Researcher: The target is peptidyl-tRNA hydrolase: MELKQIMIIRKDLKLSRGKLAVQVAHASVTSADKSKFKSEWLNHIQKKAVLKCEDLNELLSLFEKAKREGLPCALIRDAGRTEIPAGTVTCVGIGPAPEKDIDKITGDLKLL

The starting nanobody, numbered sequentially like the target, is: QLQLVESGGGLVQAGGSMRLSCAASGTVEDLEVGWHRQAPGKQRELVAKIMFGVAYYDDSVKGRFTISRDNTKNTVYLQMNSLKVEDTAVYYCAAGDINETEWKYWGQGTQVTVSS

Modelled complex:
């Protein structure tokens, strides 16, 4: 069984590279903590990718689809320390879960 | 302890319109807020929800119902247009954390009856 984790970021936000990396890291940890596949995924290559979507509407639609499919997922909001308002939705993590199940949600998205 | 109170239900003719209100005792700005309905003998089902200004609708009401939120009044609305007899149900307001699957706070419900 091939397992992977996906983090999705918004193209319409202007975050510094460091800030973006922190948001992705937060999404990865939070989503993994919800997954029954966490231990198996950690004990292998921990396959991950970061994908991009257009805006908040698309990000939330993908998150809701993941929730409806019963996939482990997390929605991340920024603490508001810098260039964007506090509470801004920045990133979604999905998985770790079977790659085939995640691809149903994210298969059309492009890599960051 | 967030409290939710629905209002605006009643009797309406098929094809008519009705607006439901869900007044919250505190801010719901950071919460997912949804309208659910339960027809006699049926399971409760999500009709519409709103989070961060983005709305979701069940296919059975899409194009006819509109959910909106007024954060200054801590109130969420469900505008129901082109009502059908099958929309007859008790309508419940609910709120919860967007990262959870369970709805933590529920209102008492308001009856909507659509007559032909």
């Amino acid at each position: 069984m091939e397992l992977k984790q996906i983090m999705i970021i918004r193209k319409d936000l202007k975050l510094s590279r460091g800030k973006l990396a922190v948001q992705v890291a937060h999404a990865s940890v939070t989503s993994a903590d919800k997954s029954k596949f966490k231990s198996e995924w950690l004990n292998h290559i921990q396959k991950k990718a970061v994908l991009k979507c257009e805006d908040l509407n698309e990000l939330l639609s993908l998150f809701e689809k993941a929730k409806r499919e019963g996939l482990p997922c997390a929605l991340i909001r920024d603490a508001g320390r810098t260039e964007i308002p506090a509470g801004t939705v920045t990133c979604v993590g999905i998985g770790p879960a079977p790659e085939k199940d995640i691809d149903k949600i994210t298969g059309d998205l492009k890599l960051l | 302890q967030l409290q939710l109170v629905e209002s605006g239900g009643g009797l309406v003719q098929a094809g008519g319109s009705m607006r439901l209100s869900c007044a919250a005792s505190g801010t719901v700005e950071d919460l997912e807020v949804g309208w659910h309905r339960q027809a006699p003998g049926k399971q409760r089902e999500l009709v519409a929800k709103i989070m961060f200004g983005v709305a979701y609708y069940d296919d059975s009401v899409k194009g006819r119902f509109t959910i909106s939120r007024d954060n200054t009044k801590n109130t969420v609305y469900l505008q129901m247009n082109s009502l059908k007899v099958e929309d007859t149900a008790v309508y419940y307001c609910a709120a919860g954390d967007i990262n959870e699957t369970e709805w933590k706070y529920w209102g008492q419900g308001t009856q909507v009856t659509v007559s032909s």

Modeller: Every structure and every verdict on binding here comes from prediction, not measurement.

Researcher: In the binder's CDR3, Ile98 rests against target Phe63 and Leu75 and makes a backbone hydrogen bond to Lys67. What does Ile98Val do?

Modeller: Predicted affinity increases, and this mutant becomes the working design. Valine keeps the hydrogen bond but gives up both hydrophobic contacts. Meanwhile, binder Met51 reaches target Phe63, and binder Tyr56 meets target Glu64 and Arg68. The smaller side chain may let CDR2 settle closer.

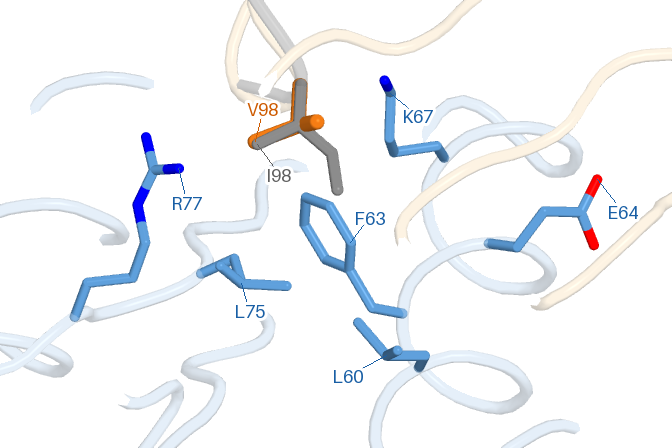
Ile98Val near target Phe63, Lys67 and Leu75, with the old side chain gray, the new one orange and target residues blue. Only one of the repeated predictions is pictured each time, with dashes for its possible hydrogen bonds; the discussion ignores those that don't recur across predictions.

Researcher: Met51 in CDR2 now touches Leu60, Phe63 and Glu64 on a target helix. How does Met51Leu fare?

Modeller: It is a poorer predicted binder, so methionine stays. Of those three partners, leucine retains only Leu60. Its branched side chain probably cannot extend along the helix as flexible methionine does.

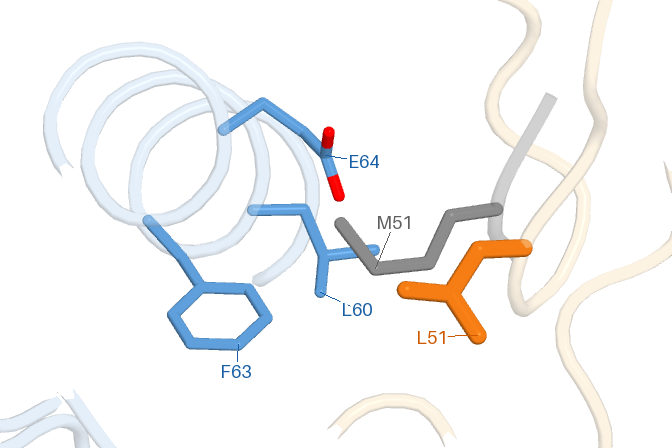
Met51Leu beside target Leu60, Phe63 and Glu64.

Researcher: And Tyr56Phe, which removes the hydroxyl from the CDR2 ring lying against target Glu64 and Arg68?

Modeller: That mutation is favored by the calculation and joins the working design. The ring leaves Arg68 and covers target Leu60, Ser61 and Glu64, while binder Val98 picks up target Leu75. A less polar ring may sit more easily beside Leu60.

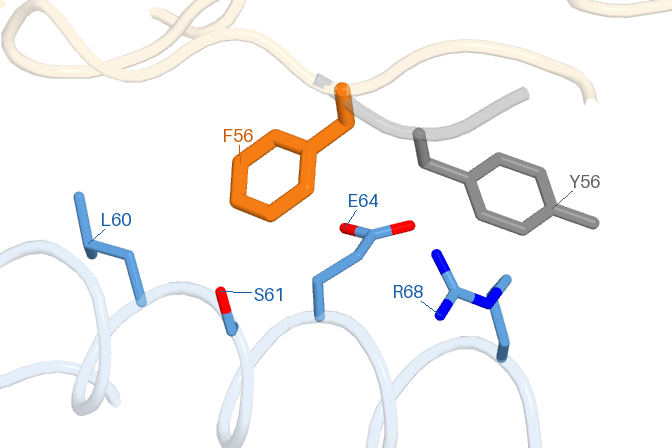
Tyr56Phe with target Leu60, Ser61, Glu64 and Arg68.

Researcher: With Phe56 on target Leu60, Ser61 and Glu64, what happens if Phe56Trp enlarges the ring?

Modeller: Predicted affinity decreases sharply. Tryptophan loses all three contacts and only grazes target Arg68. The double ring seems too bulky for that spot on the helix.

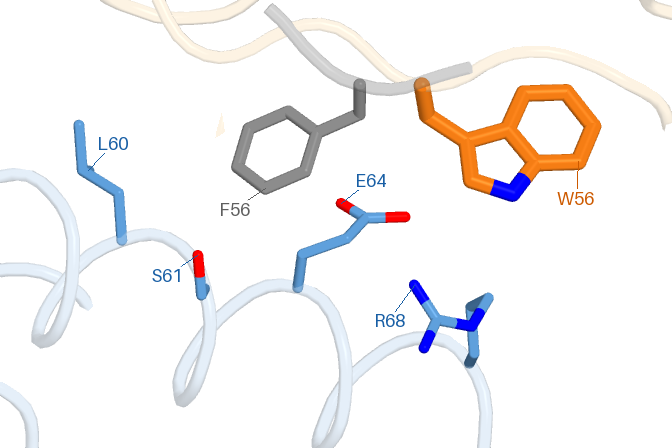
Phe56Trp with target Leu60, Ser61, Glu64 and Arg68.

Researcher: Glu32 in CDR1 forms a salt bridge with target Lys67, close to the like-charged Glu64. Phe52 in CDR2 contacts target Leu60, Leu75, Arg77 and Val89. What about Glu32Asp/Phe52Trp?

Modeller: The pair is predicted to be severely damaging. The binder cannot be placed reliably, so there are no new contacts to interpret. A shorter acid might miss the lysine, or a larger ring might crowd its site, but neither mutation can be singled out.

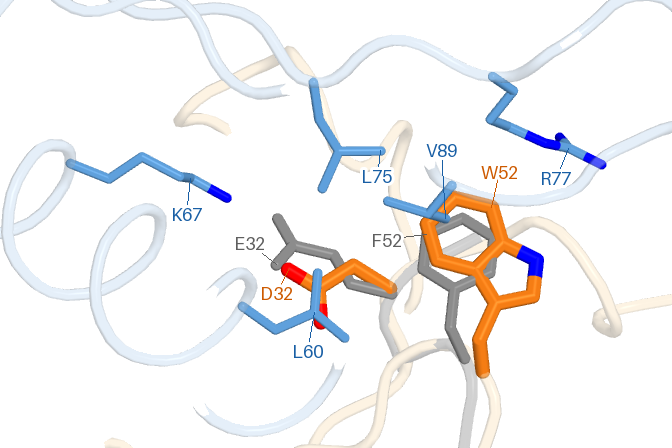
Glu32Asp/Phe52Trp with target Leu60, Lys67, Leu75, Arg77 and Val89.

Researcher: Val98Ile/Asn99Leu changes two CDR3 neighbours. Val98 touches target Leu75 and bonds to Lys67. Binder Asn99 lies against target Ala74 and Leu75, hydrogen bonding to the Leu75 backbone and, through its own backbone, to Lys34. What follows?

Modeller: This is a far poorer predicted binder, with no dependable bound arrangement. Leucine's side chain cannot hydrogen bond to the target strand, which may matter, but the restored isoleucine could also contribute.

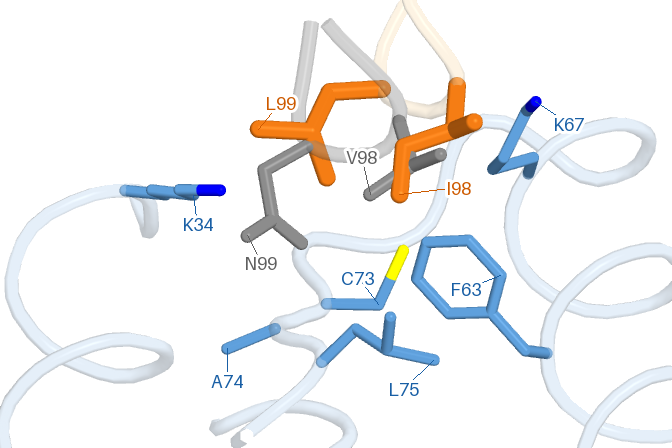
Val98Ile/Asn99Leu with target Lys34, Lys67, Ala74 and Leu75.

Researcher: Back at binder Phe56, which covers target Leu60, Ser61 and Glu64, how does Phe56His compare?

Modeller: It is strongly disfavored by the calculation. Histidine holds on to Glu64 alone, and binder Val98 loses target Leu75. A small polar ring is probably a weak partner for the hydrophobic Leu60.

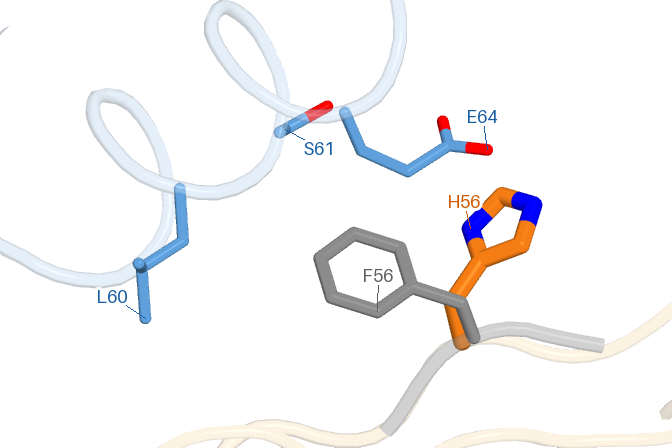
Phe56His beside target Leu60, Ser61 and Glu64.

Researcher: Asp30 in CDR1 leans on target Arg77 and forms a salt bridge with it. What is the effect of Asp30Trp?

Modeller: It is predicted to be tolerated, with little change, and the working design keeps aspartate. Tryptophan lies against target Arg77 and Gly87, so the added surface may offset the lost charge pair.

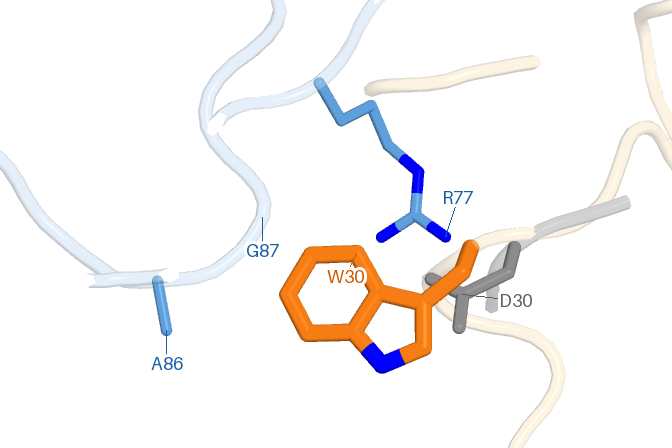
Asp30Trp near target Arg77, Ala86 and Gly87.

Researcher: What about Asn99Met, replacing the binder residue that bonds to target Lys34 and Leu75 and touches Ala74?

Modeller: Predicted affinity decreases. Methionine touches all three residues but makes neither hydrogen bond. This suggests that nonpolar contact cannot replace the polar pairing here.

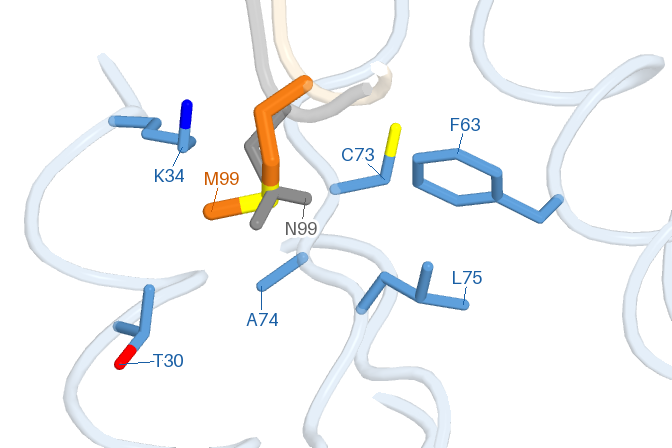
Asn99Met with target Lys34, Ala74 and Leu75.

Researcher: Phe52Tyr adds a hydroxyl to the binder ring among target Leu60, Leu75, Arg77 and Val89. Does it matter?

Modeller: Predicted affinity is essentially unchanged, and phenylalanine stays. Tyrosine meets the same four residues, so the shared ring appears to do the work.

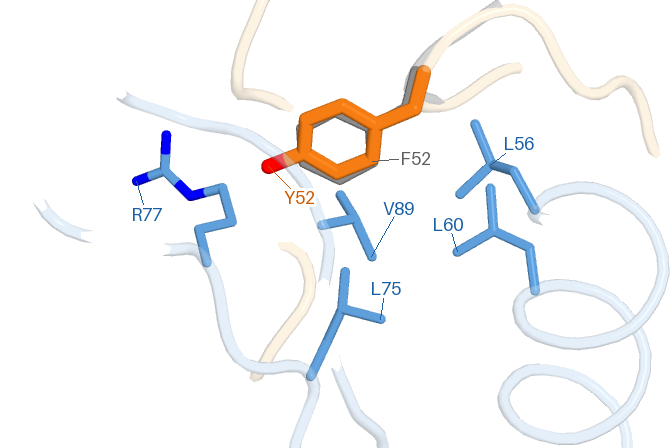
Phe52Tyr among target Leu60, Leu75, Arg77 and Val89.

Researcher: Phe56Leu puts an aliphatic group where the binder's ring meets target Leu60, Ser61 and Glu64. What is the result?

Modeller: It is disfavored by the calculation, though less than histidine or tryptophan. Leucine reaches only Glu64, and binder Met51 loses target Phe63. Hydrophobicity alone seems insufficient without the flat shape of a six-membered ring.

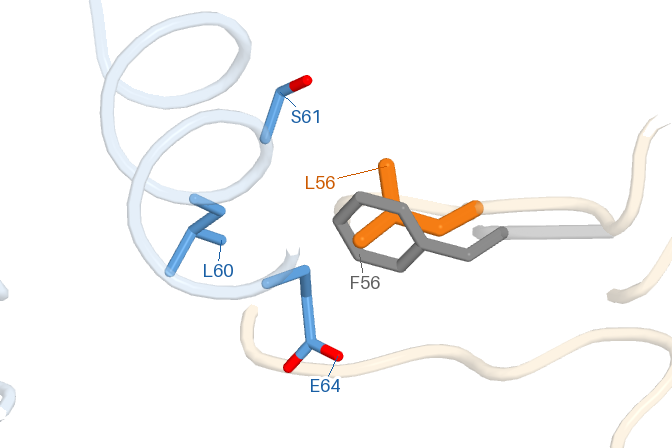
Phe56Leu beside target Leu60, Ser61 and Glu64.

Researcher: And Asn99Gly, removing the binder side chain that sits on target Ala74 and bonds to the Leu75 backbone?

Modeller: That is predicted to be highly damaging. Glycine merely brushes target Phe63 and Lys67, and binder Val98 loses its hold on target Lys67 and Leu75. A missing anchor and a more flexible backbone may together loosen CDR3.

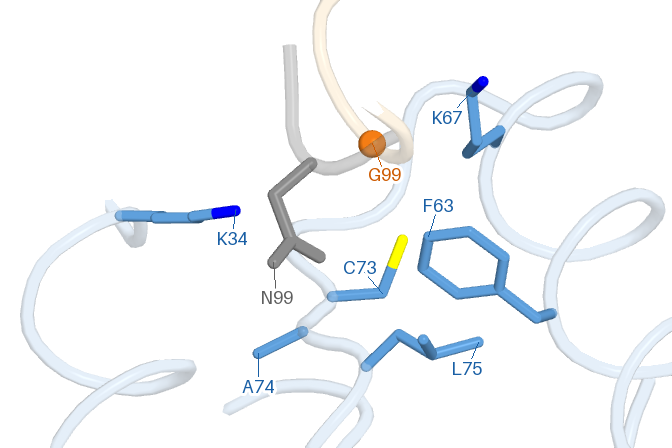
Asn99Gly with target Lys34, Phe63, Lys67, Ala74 and Leu75.

Researcher: Val54 in CDR2 touches target Asn57 and Leu60, while binder Asn99 bonds to target Lys34 and Leu75. How does Val54Tyr/Asn99Glu do?

Modeller: Predicted affinity decreases greatly. Tyr54 contacts target Asn57, Leu60 and Ser61, while binder Phe56 loses the latter two. Glu99 trades the hydrogen bonds for a salt bridge with target Lys34. The two rings may compete for space, and the lost strand pairing may add to the cost.

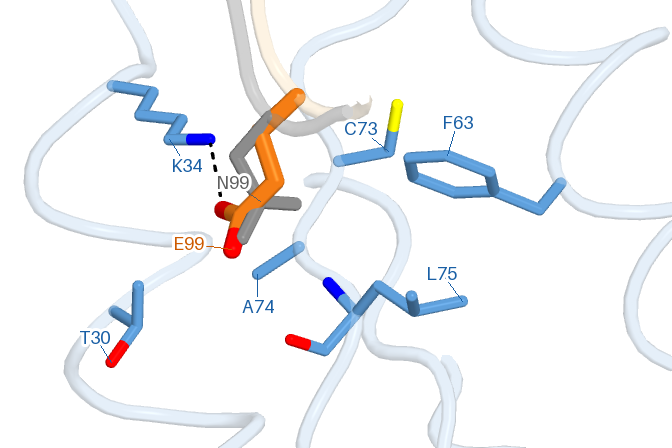
The Asn99Glu mutation of this pair, with target Lys34, Ala74 and Leu75.

Researcher: What does Asn99Glu do alone, starting from those same bonds to target Lys34 and Leu75?

Modeller: It gives a poorer predicted binder, although the drop is smaller. Glutamate pairs with target Lys34 and touches Phe63, but the Leu75 backbone bond is gone, and the salt bridge apparently cannot compensate. The comparison suggests that Val54Tyr adds a penalty in that double mutant.

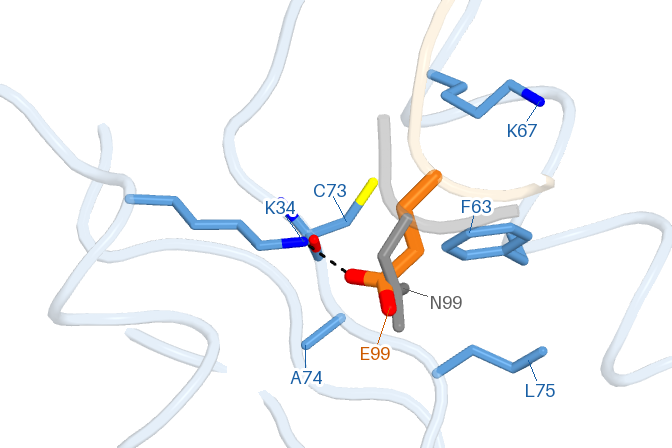
Asn99Glu with target Lys34, Phe63 and Leu75.

Researcher: Binder Val54 sits on target Asn57 and Leu60, and binder Phe56 on target Leu60, Ser61 and Glu64. What comes of Val54Tyr/Phe56Tyr?

Modeller: The combination is predicted to be advantageous and becomes the working design. Tyr54 takes over target Leu60, Ser61 and Glu64, while Tyr56 lies against target Glu64 and Arg68. The backbone of binder Glu100 also bonds to target Lys67. The rings seem to share out the helix, so the credit belongs to the pair.

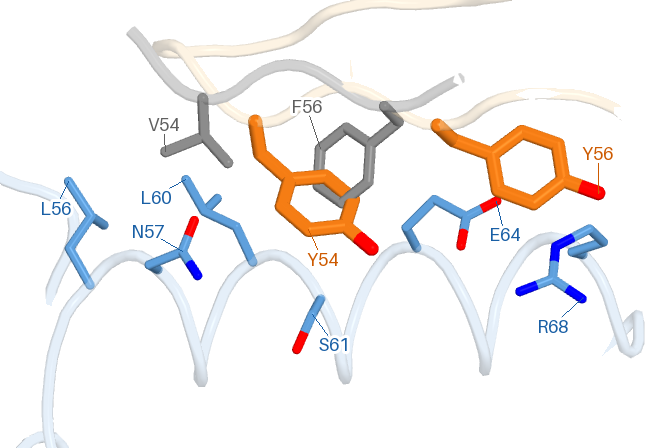
Val54Tyr/Phe56Tyr along target Asn57, Leu60, Ser61, Glu64 and Arg68.

Researcher: Binder Met51 now contacts target Phe63 and Glu64, with binder Tyr56 on target Glu64 and Arg68. What about Met51Glu/Tyr56Phe?

Modeller: This mutant is heavily disfavored by the calculation. Glu51 places a negative charge against target Glu64. Phe56 shifts to target Leu60 and Glu64, and binder Tyr54 loses target Ser61 and Glu64. Charge repulsion and competition between the rings are both plausible, but their effects cannot be separated.

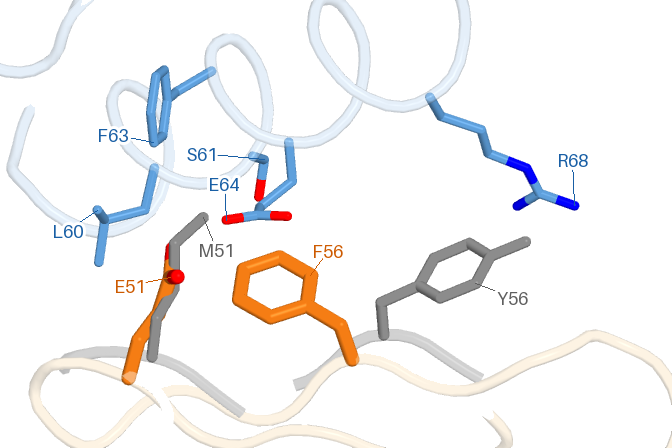
Met51Glu/Tyr56Phe with target Leu60, Phe63, Glu64 and Arg68.

Researcher: Tyr54Gln swaps the binder ring on target Leu60, Ser61 and Glu64 for an amide. How does it compare?

Modeller: It is a much poorer predicted binder. Glutamine keeps target Leu60 and hydrogen bonds to Ser61 and the Asn57 backbone, yet both it and binder Met51 lose target Glu64. Those bonds must compete with water and probably cannot repay the loss of the ring's broad surface.

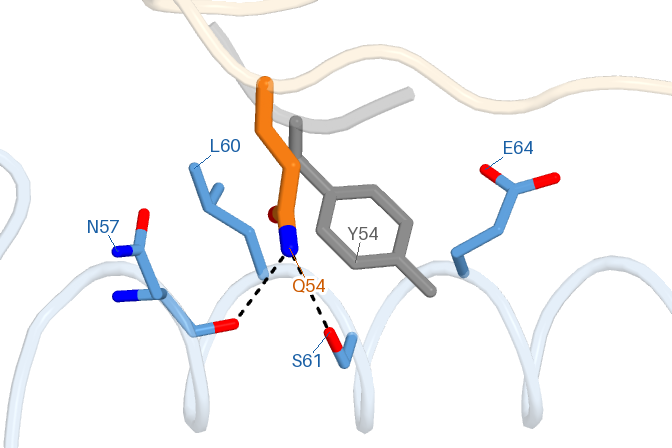
Tyr54Gln beside target Asn57, Leu60, Ser61 and Glu64.

Researcher: Binder Val98 now makes just its backbone hydrogen bond to target Lys67. What does Val98Glu do?

Modeller: Predicted affinity decreases steeply, so valine stays. Glutamate keeps that bond, touches target Phe63 and Leu75, and forms a salt bridge with Arg77. These gains do not explain the result. Burying a charge beside hydrophobic residues may be costly, and binder Asp30, Met51 and Glu100 each lose a contact.

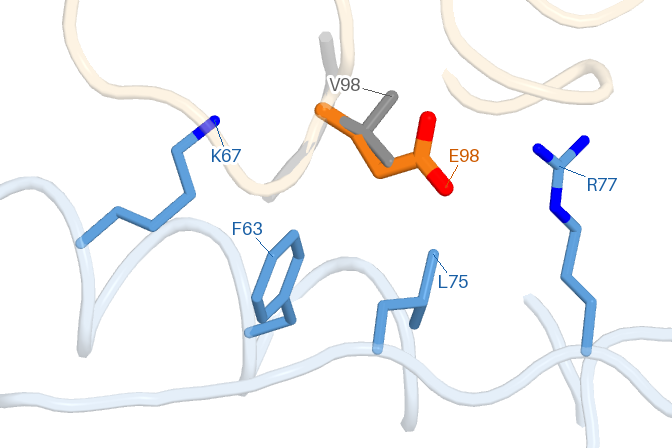
Val98Glu with target Phe63, Lys67, Leu75 and Arg77.

Researcher: Which design ranks highest overall?

Modeller: The one carrying Val54Tyr/Ile98Val, with position 56 back at its original tyrosine. It is a far better predicted binder than the start, and its interface is modelled with confidence. Its sequence is: QLQLVESGGGLVQAGGSMRLSCAASGTVEDLEVGWHRQAPGKQRELVAKIMFGYAYYDDSVKGRFTISRDNTKNTVYLQMNSLKVEDTAVYYCAAGDVNETEWKYWGQGTQVTVSS

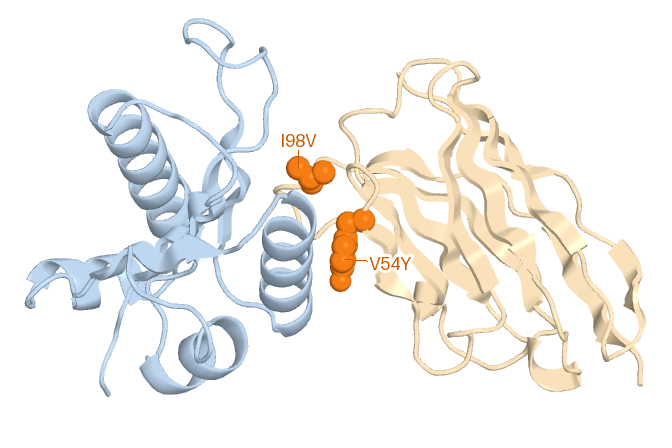
The final complex, with the target pale blue, the binder pale orange and the side chains changed by Val54Tyr/Ile98Val as orange spheres.

Researcher: What does this target want from a binder?

Modeller: The predictions favor aromatic and flexible nonpolar side chains along the target helix from Leu60 to Arg68. In the binder, that means methionine at 51 and tyrosines together at 54 and 56, although phenylalanine is preferred at 56 when 54 is valine. Position 52 takes phenylalanine or tyrosine against target Leu60, Leu75, Arg77 and Val89.

In CDR3, they favor a compact valine at 98 and asparagine at 99, bonded to the target's Leu75 backbone. Salt bridges join binder Asp30, Glu32 and Lys49 to target Arg77, Lys67 and Glu64 respectively, though tryptophan serves about equally at 30.

They argue against leucine at 51, glutamine at 54, tryptophan, histidine or leucine at 56, glutamate at 98, and methionine, glycine or glutamate at 99. An acid at 51, facing target Glu64, is probably also best avoided. A new hydrogen bond or salt bridge does not ensure higher predicted affinity when it displaces ring packing or backbone pairing.